Designing a minibinder against an N-acetyltransferase domain-containing protein

The target is an N-acetyltransferase domain-containing protein, with this sequence: MKIIKLANHPELREQAVMWFSDQWEIPVEAYRDSIQTSIEQPQGIPQWYVILNEQQQIIAGAGVIDNDFHERKDLSPNLCALFVEETYRKRNIAKQLLDFVRVEMKNLGFEKLYLVTDQDDFYEKCGWTFLTKVTEDEGQLIKMYVADTL

The starting minibinder is: MSEEVKELFEKYKKELEEIAKKFGKEEEYKETVKELEEAAKSGEKGLSEEEVEEILKKIYIIAAIRFGAEARRSQRV

This is the structural model for those sequences.
Amino acid sequence: MKIIKLANHPELREQAVMWFSDQWEIPVEAYRDSIQTSIEQPQGIPQWYVILNEQQQIIAGAGVIDNDFHERKDLSPNLCALFVEETYRKRNIAKQLLDFVRVEMKNLGFEKLYLVTDQDDFYEKCGWTFLTKVTEDEGQLIKMYVADTL
Amino acid sequence: MSEEVKELFEKYKKELEEIAKKFGKEEEYKETVKELEEAAKSGEKGLSEEEVEEILKKIYIIAAIRFGAEARRSQRV
């Protein structure tokens, strides 16, 4: 299994677009536009990552965007869309991807990385720290975690 | 309103209706349709066809994200 930065792999764009859209039920246009921006501007935000198995199938992924639809525009960038295929869970893949993204963000010059989640314990076990609650754009409170880049 | 804008408006309206039904967001869908209608008419205010299409796409994407937000928050355990 290897971690792929999609900004460096335009040939994988459509496969990744379909995979993220399928996992999150967000329109393909949103992922296509965001991944294409990362290809055109590979030293900035957004960035998108997938993990391929030996059959070249996507089994996990995550994105980094400026803001994951909450009121705190100053807490940026945001990790989003973290997903691991069910048959690949409990193999520490999510933590490996999170750590890889933290290294990537340091290479881009960021000191902090944020995310919002309803999870209670998972991100703390991955080295993230609860920071605050924030209001999502649709009005609900959600927990925000922060990690140092690596 | 150009034919391309009209076709895009109808496409997004239909797709949002299906998403709204799936997630129980039918009231929010009605408000979003009003936003789409206003955006589709904005060419009468001097916006280009491409500008109108981009506004329609933004409304569509944001609404689709909002309609499923609660379900997505519980998707990973």

All structures and binding effects described here are computed predictions rather than measurements.

The first mutant has glutamine in place of Arg72, serine in place of Gln75 and glutamine in place of Arg76. Originally, Arg72 contacts target Trp24 and Ile26, Gln75 hydrogen-bonds to the target's Gln23 backbone, and Arg76 grazes target Leu82 and Gln119. The predicted effect is positive, and this becomes the running best. The binder shifts, hydrogen-bonding through Gln72 to target Tyr31, through Ser75 to target Gln119 and Tyr123, and through its Gln76 backbone to target Leu82 and Val84. Shorter, neutral side chains may help the tail settle, though these three are tested together.

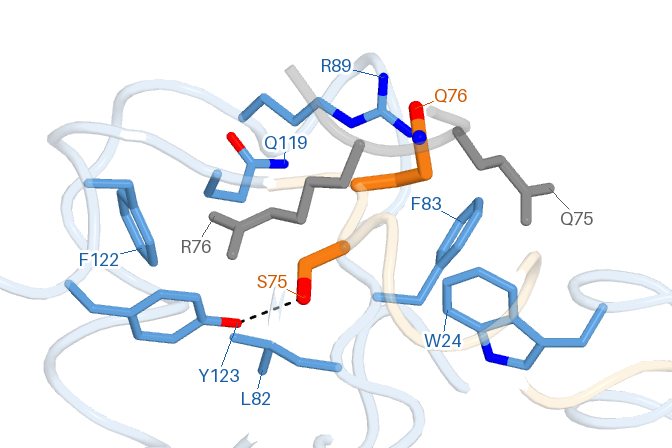
Glutamine in place of Arg76 and serine in place of Gln75 near target Leu82, Phe83, Gln119 and Tyr123, with old side chains gray, new ones orange and target residues blue. The close-ups each come from a single predicted structure, whose polar contacts are dashed; a bond that most other predictions lack is treated as absent in the text.

Next come valine in place of Phe23, methionine in place of Glu28 and valine in place of Ile62. The old residues touch target Glu25, Glu138 and, faintly, Phe69, respectively. The combination is predicted to diminish binding greatly. Each new residue keeps the same neighbor, so the contacts do not explain the loss.

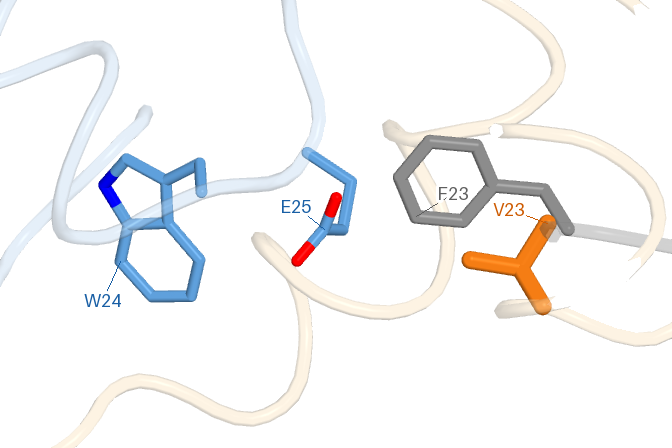
Valine in place of Phe23, beside target Trp24 and Glu25.

Phenylalanine in place of Lys57 changes a third-helix residue with no stable target contact in the running best. This mutant is less likely to bind, by the model. The ring rests against target Asp33, whose negative charge probably suits a nearby lysine better.

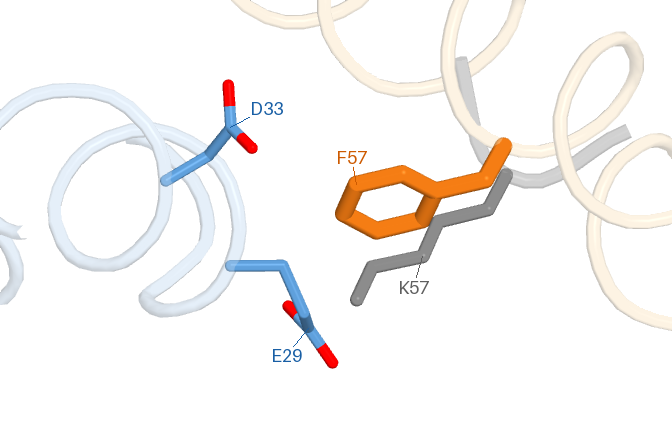
Phenylalanine in place of Lys57, with target Glu29 and Asp33.

Another mutant combines arginine in place of Lys25, glutamate in place of Lys57 and histidine in place of Arg73. Lys25 brushes target Glu138, Lys57 has no regular partner, and Arg73 forms salt bridges with target Asp68 and Glu136. The predicted effect is strongly negative. No reliable bound arrangement emerges, perhaps because the binder loses positive charge facing an acidic surface.

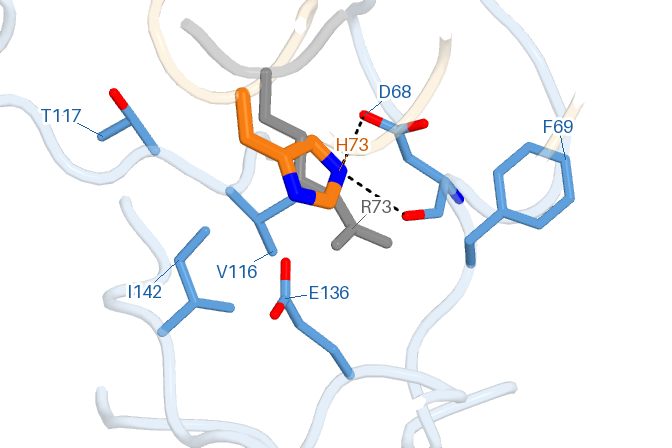
Histidine in place of Arg73, with target Asp68, Val116 and Glu136.

Lysine in place of Ile61 alters a third-helix contact with target Ala30 and Asp33. It is predicted to be very damaging. The model cannot place the binder with confidence, suggesting that this spot needs compact nonpolar packing despite the acids nearby.

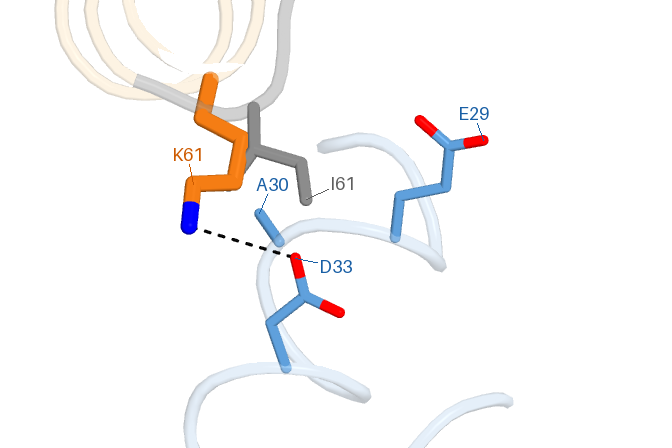
Lysine in place of Ile61, with target Glu29, Ala30 and Asp33.

Glutamate in place of Arg73 reverses the charge paired with target Asp68 and Glu136. The arginine also hydrogen-bonds to the target backbone at Asp68 and Phe69. By the model, binding becomes far less likely. No dependable complex forms, plausibly because the two target acids repel the glutamate.

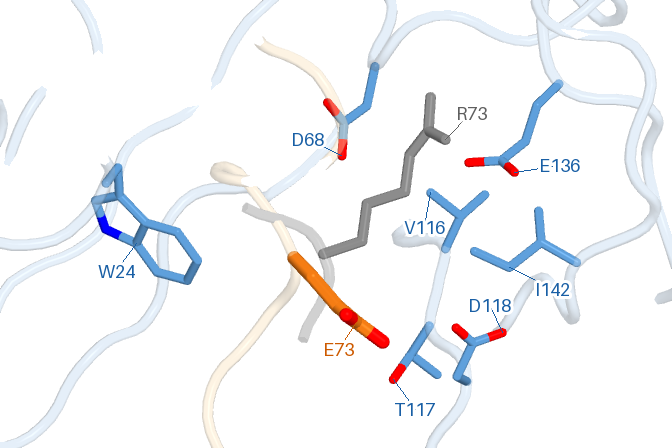
Glutamate in place of Arg73, with target Asp68, Asp118 and Glu136.

In the binder's second helix, serine in place of Glu28 changes a residue lying against target Glu138. The replacement is predicted to be advantageous and joins the running best. Ser28 hydrogen-bonds to that glutamate, so the gain probably comes from exchanging repulsion between like charges for a favorable polar contact.

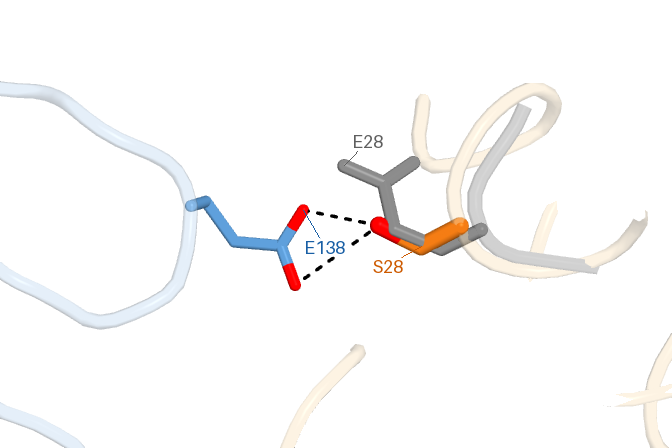
Serine in place of Glu28, beside target Glu138.

The next mutant has glutamate in place of Arg66, a third-helix residue that leans on target Phe69 and pairs with target Glu138. It is predicted to diminish binding sharply. Glu66 still touches the ring but sits close to target Asp137 and Glu138, and binder Ser28 loses its hydrogen bond. Repulsion from this acidic loop is the likely cause.

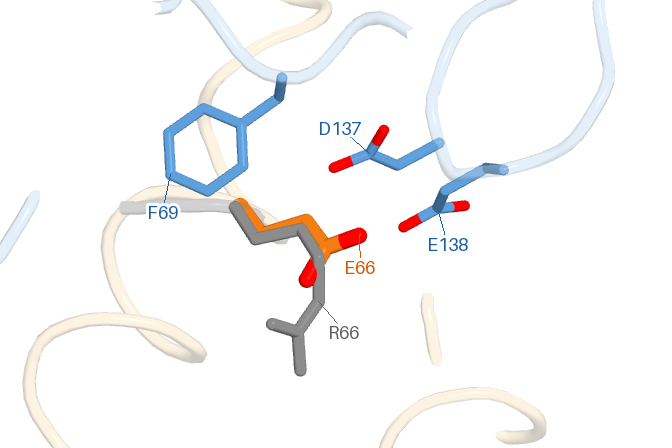
Glutamate in place of Arg66, near target Phe69, Asp137 and Glu138.

Glutamate in place of Arg66 is then combined with arginine in place of Lys11 and phenylalanine in place of Tyr60. In the running best, Arg66 meets target Phe69 and Glu138, Lys11 grazes target Glu29, and Tyr60 rests on target Pro27. This set is predicted to be very damaging. Arg11 finds no lasting partner and Phe60 touches target Pro27 and Glu29, while Glu66 again lies near target Asp137, a repulsion the other replacements apparently cannot offset.

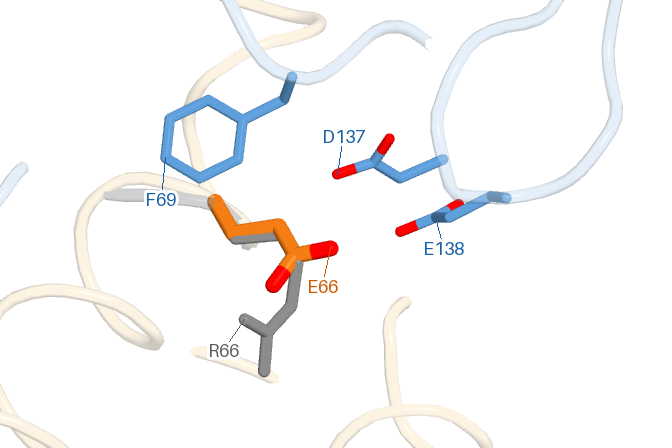
Target Phe69, Asp137 and Glu138 around glutamate in place of binder Arg66.

Proline in place of Arg66 puts an uncharged residue at the same contact with target Phe69 and Glu138. The mutant is far less likely to bind, by the model, and its position on the target becomes uncertain. Proline cannot make the salt bridge and, lacking a backbone amide hydrogen, probably distorts the helix too.

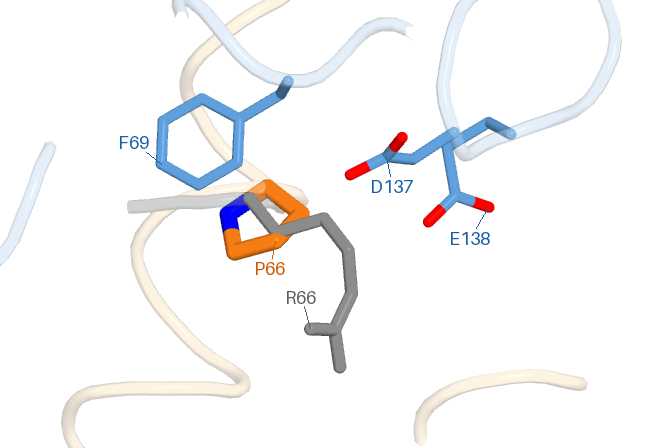
Proline in place of Arg66, with target Phe69, Asp137 and Glu138.

Arginine in place of Gln72 restores the starting residue. The glutamine lies against target Trp24, Ile26 and Ala81 and hydrogen-bonds to target Tyr31. The predicted effect is negative. Arginine keeps only the first two of those contacts, which suggests that glutamine fits better and contributes to the first mutant's gain.

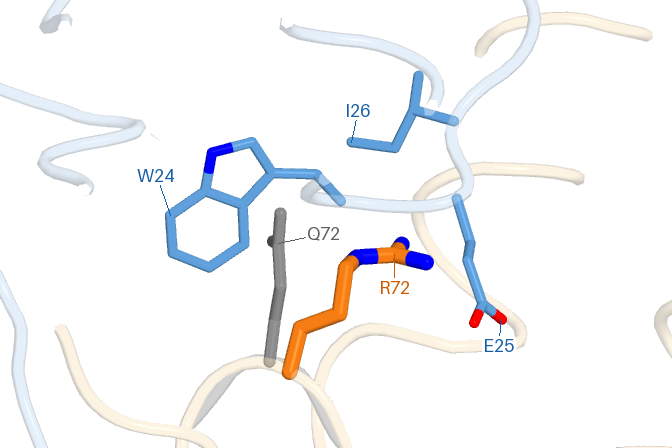
Arginine in place of Gln72 near target Trp24, Glu25 and Ile26, with the old binder overlaid on the new pose.

Tyrosine in place of Gln72 brings a ring to that site among target Trp24, Ile26, Tyr31 and Ala81. It is predicted to diminish binding greatly. Of these partners, Tyr72 retains only Trp24; it is probably too bulky and rigid to reproduce glutamine's fit and hydrogen bond.

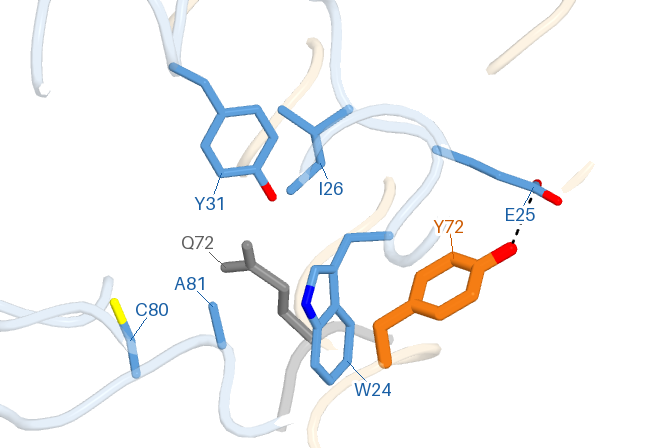
Tyrosine in place of Gln72, with target Trp24, Ile26, Tyr31 and Ala81.

Phenylalanine in place of Ile65 enlarges a third-helix residue touching target Ala30 and Phe69. This is predicted to boost binding greatly, and the mutant becomes the running best. Phe65 keeps both contacts and adds target Ile26, Tyr31 and Ser34, while binder Arg66 gains a salt bridge to target Asp137. The ring seems to fill a largely nonpolar hollow that isoleucine only partly occupies.

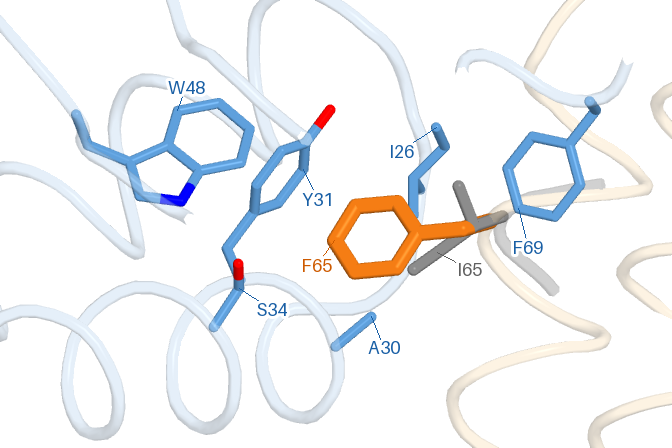
Phenylalanine in place of Ile65, among target Ile26, Ala30, Tyr31, Ser34 and Phe69.

Tyrosine in place of Arg73 exchanges the residue that pairs with target Asp68 and Glu136 and touches target Val116 and Ile142. It is predicted to be tolerated, with about the same binding, and the running best keeps arginine. Tyr73 packs against all four, preserves the hydrogen bonds to the target's Asp68 and Phe69 backbone, and bonds through its own backbone to target Thr117 and Asp118. These contacts may make up for the lost salt bridges.

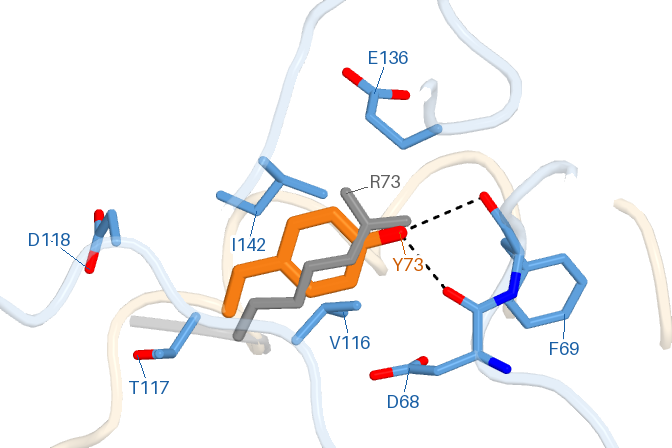
Tyrosine in place of Arg73, among target Asp68, Phe69, Val116, Thr117 and Asp118.

Tryptophan in place of Arg73 offers a different ring to the site formed by target Asp68, Phe69, Val116, Glu136 and Ile142. The predicted effect is strongly negative, with no trustworthy bound structure. Since tyrosine is accepted, charge loss alone is an unlikely explanation; the broader double ring may not fit.

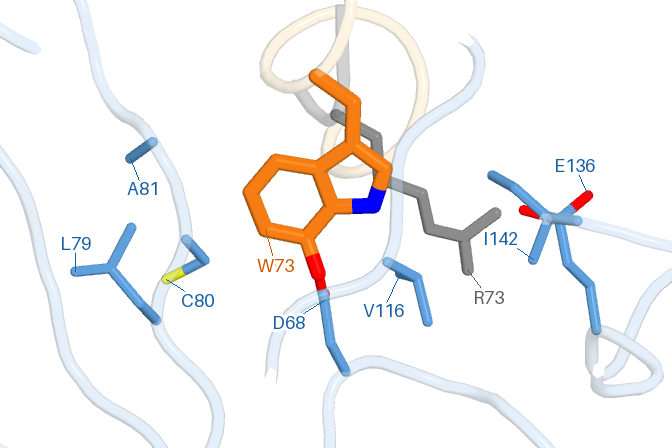
Tryptophan in place of Arg73, with target Asp68, Cys80, Val116 and Glu136.

Another mutant carries arginine in place of Lys22, alanine in place of Gly68 and glutamine in place of Val77. Lys22 hydrogen-bonds to the target's Glu25 backbone, Gly68 skims target Ile26, and Val77 nestles against target Leu82, Ala94 and Phe122. Together they are predicted to be damaging. Arg22 adds a salt bridge to target Glu25 and Ala68 meets target Ile26, but Gln77 keeps only target Phe122. Lost nonpolar packing at the tail may outweigh the additions, though no replacement is tested alone.

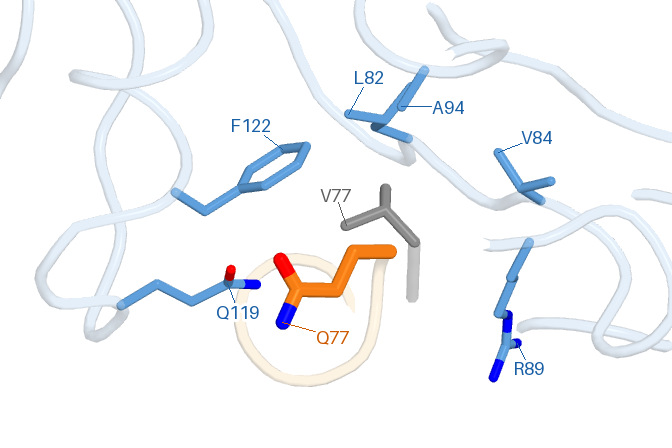
Glutamine in place of Val77, near target Leu82, Ala94 and Phe122.

Threonine in place of Ile61 comes with methionine in place of Arg73 and asparagine in place of Val77. Ile61 touches target Glu29, Ala30 and Asp33, Arg73 pairs with target Asp68 and Glu136, and Val77 meets target Leu82, Ala94 and Phe122. By the model, this mutant is far less likely to bind. Thr61 now touches target Ser34, Met73 meets target Val116 and Thr117 without polar bonds, and Asn77 keeps only target Phe122. Any of the three could contribute.

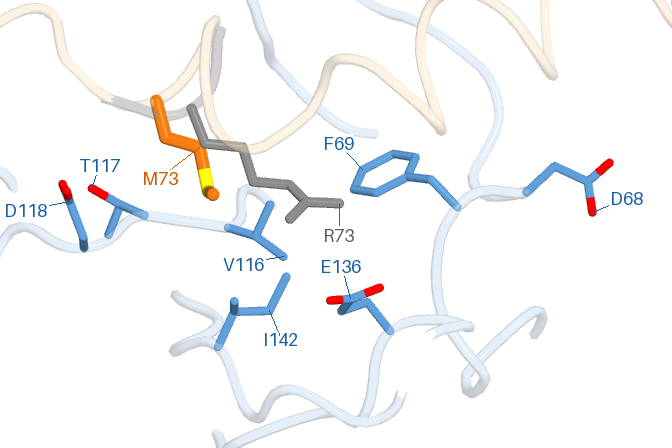
Methionine in place of Arg73, with target Asp68, Val116, Thr117 and Glu136.

A further mutant has glutamine in place of Ser28, aspartate in place of Tyr60 and asparagine in place of Gln72. Ser28 and Gln72 hydrogen-bond to target Glu138 and Tyr31, respectively, and Tyr60 rests on target Glu29. The combination is predicted to be very damaging and yields no convincing complex. Asp60 might repel target Glu29 and Asn72 might fall short of target Tyr31, but the effects cannot be separated.

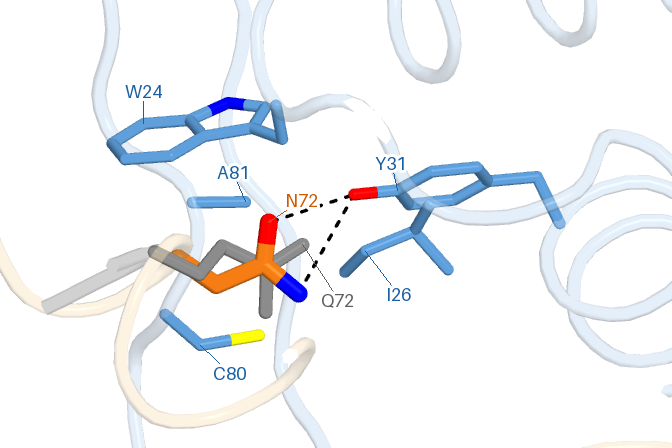
Asparagine in place of Gln72, with target Trp24, Tyr31 and Ala81.

The best design overall carries Ser28, Phe65, Gln72, Ser75 and Gln76, and by the model is far more likely to bind than the starting design. Its sequence is: MSEEVKELFEKYKKELEEIAKKFGKEESYKETVKELEEAAKSGEKGLSEEEVEEILKKIYIIAAFRFGAEAQRSSQV

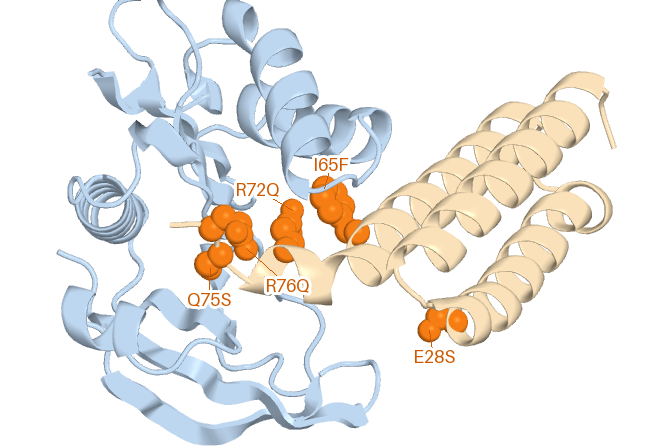
The whole final complex, with the target pale blue, the binder pale orange and side chains that differ from the start as orange spheres.

The predictions favor an interface carried mainly by the binder's third helix and tail. Phenylalanine suits position 65, against target Ile26, Tyr31 and Phe69, and glutamine suits position 72, where it reaches target Tyr31. Position 73 accepts arginine or tyrosine, both of which combine packing with hydrogen bonds to the target backbone. Facing target Asp137 and Glu138, the model prefers arginine at 66 and serine at 28; near target Asp33, it prefers lysine at 57 and isoleucine at 61. Polar Ser75 and Gln76 followed by nonpolar Val77 appear to suit the binder's tail, although that evidence comes only from combined replacements.

The predictions argue against glutamate at binder positions 28, 66 and 73, proline at 66, lysine at 61 and arginine at 72. Rings help only where they seem to fit: phenylalanine at 57, tyrosine at 72 and tryptophan at 73 are all predicted to diminish binding.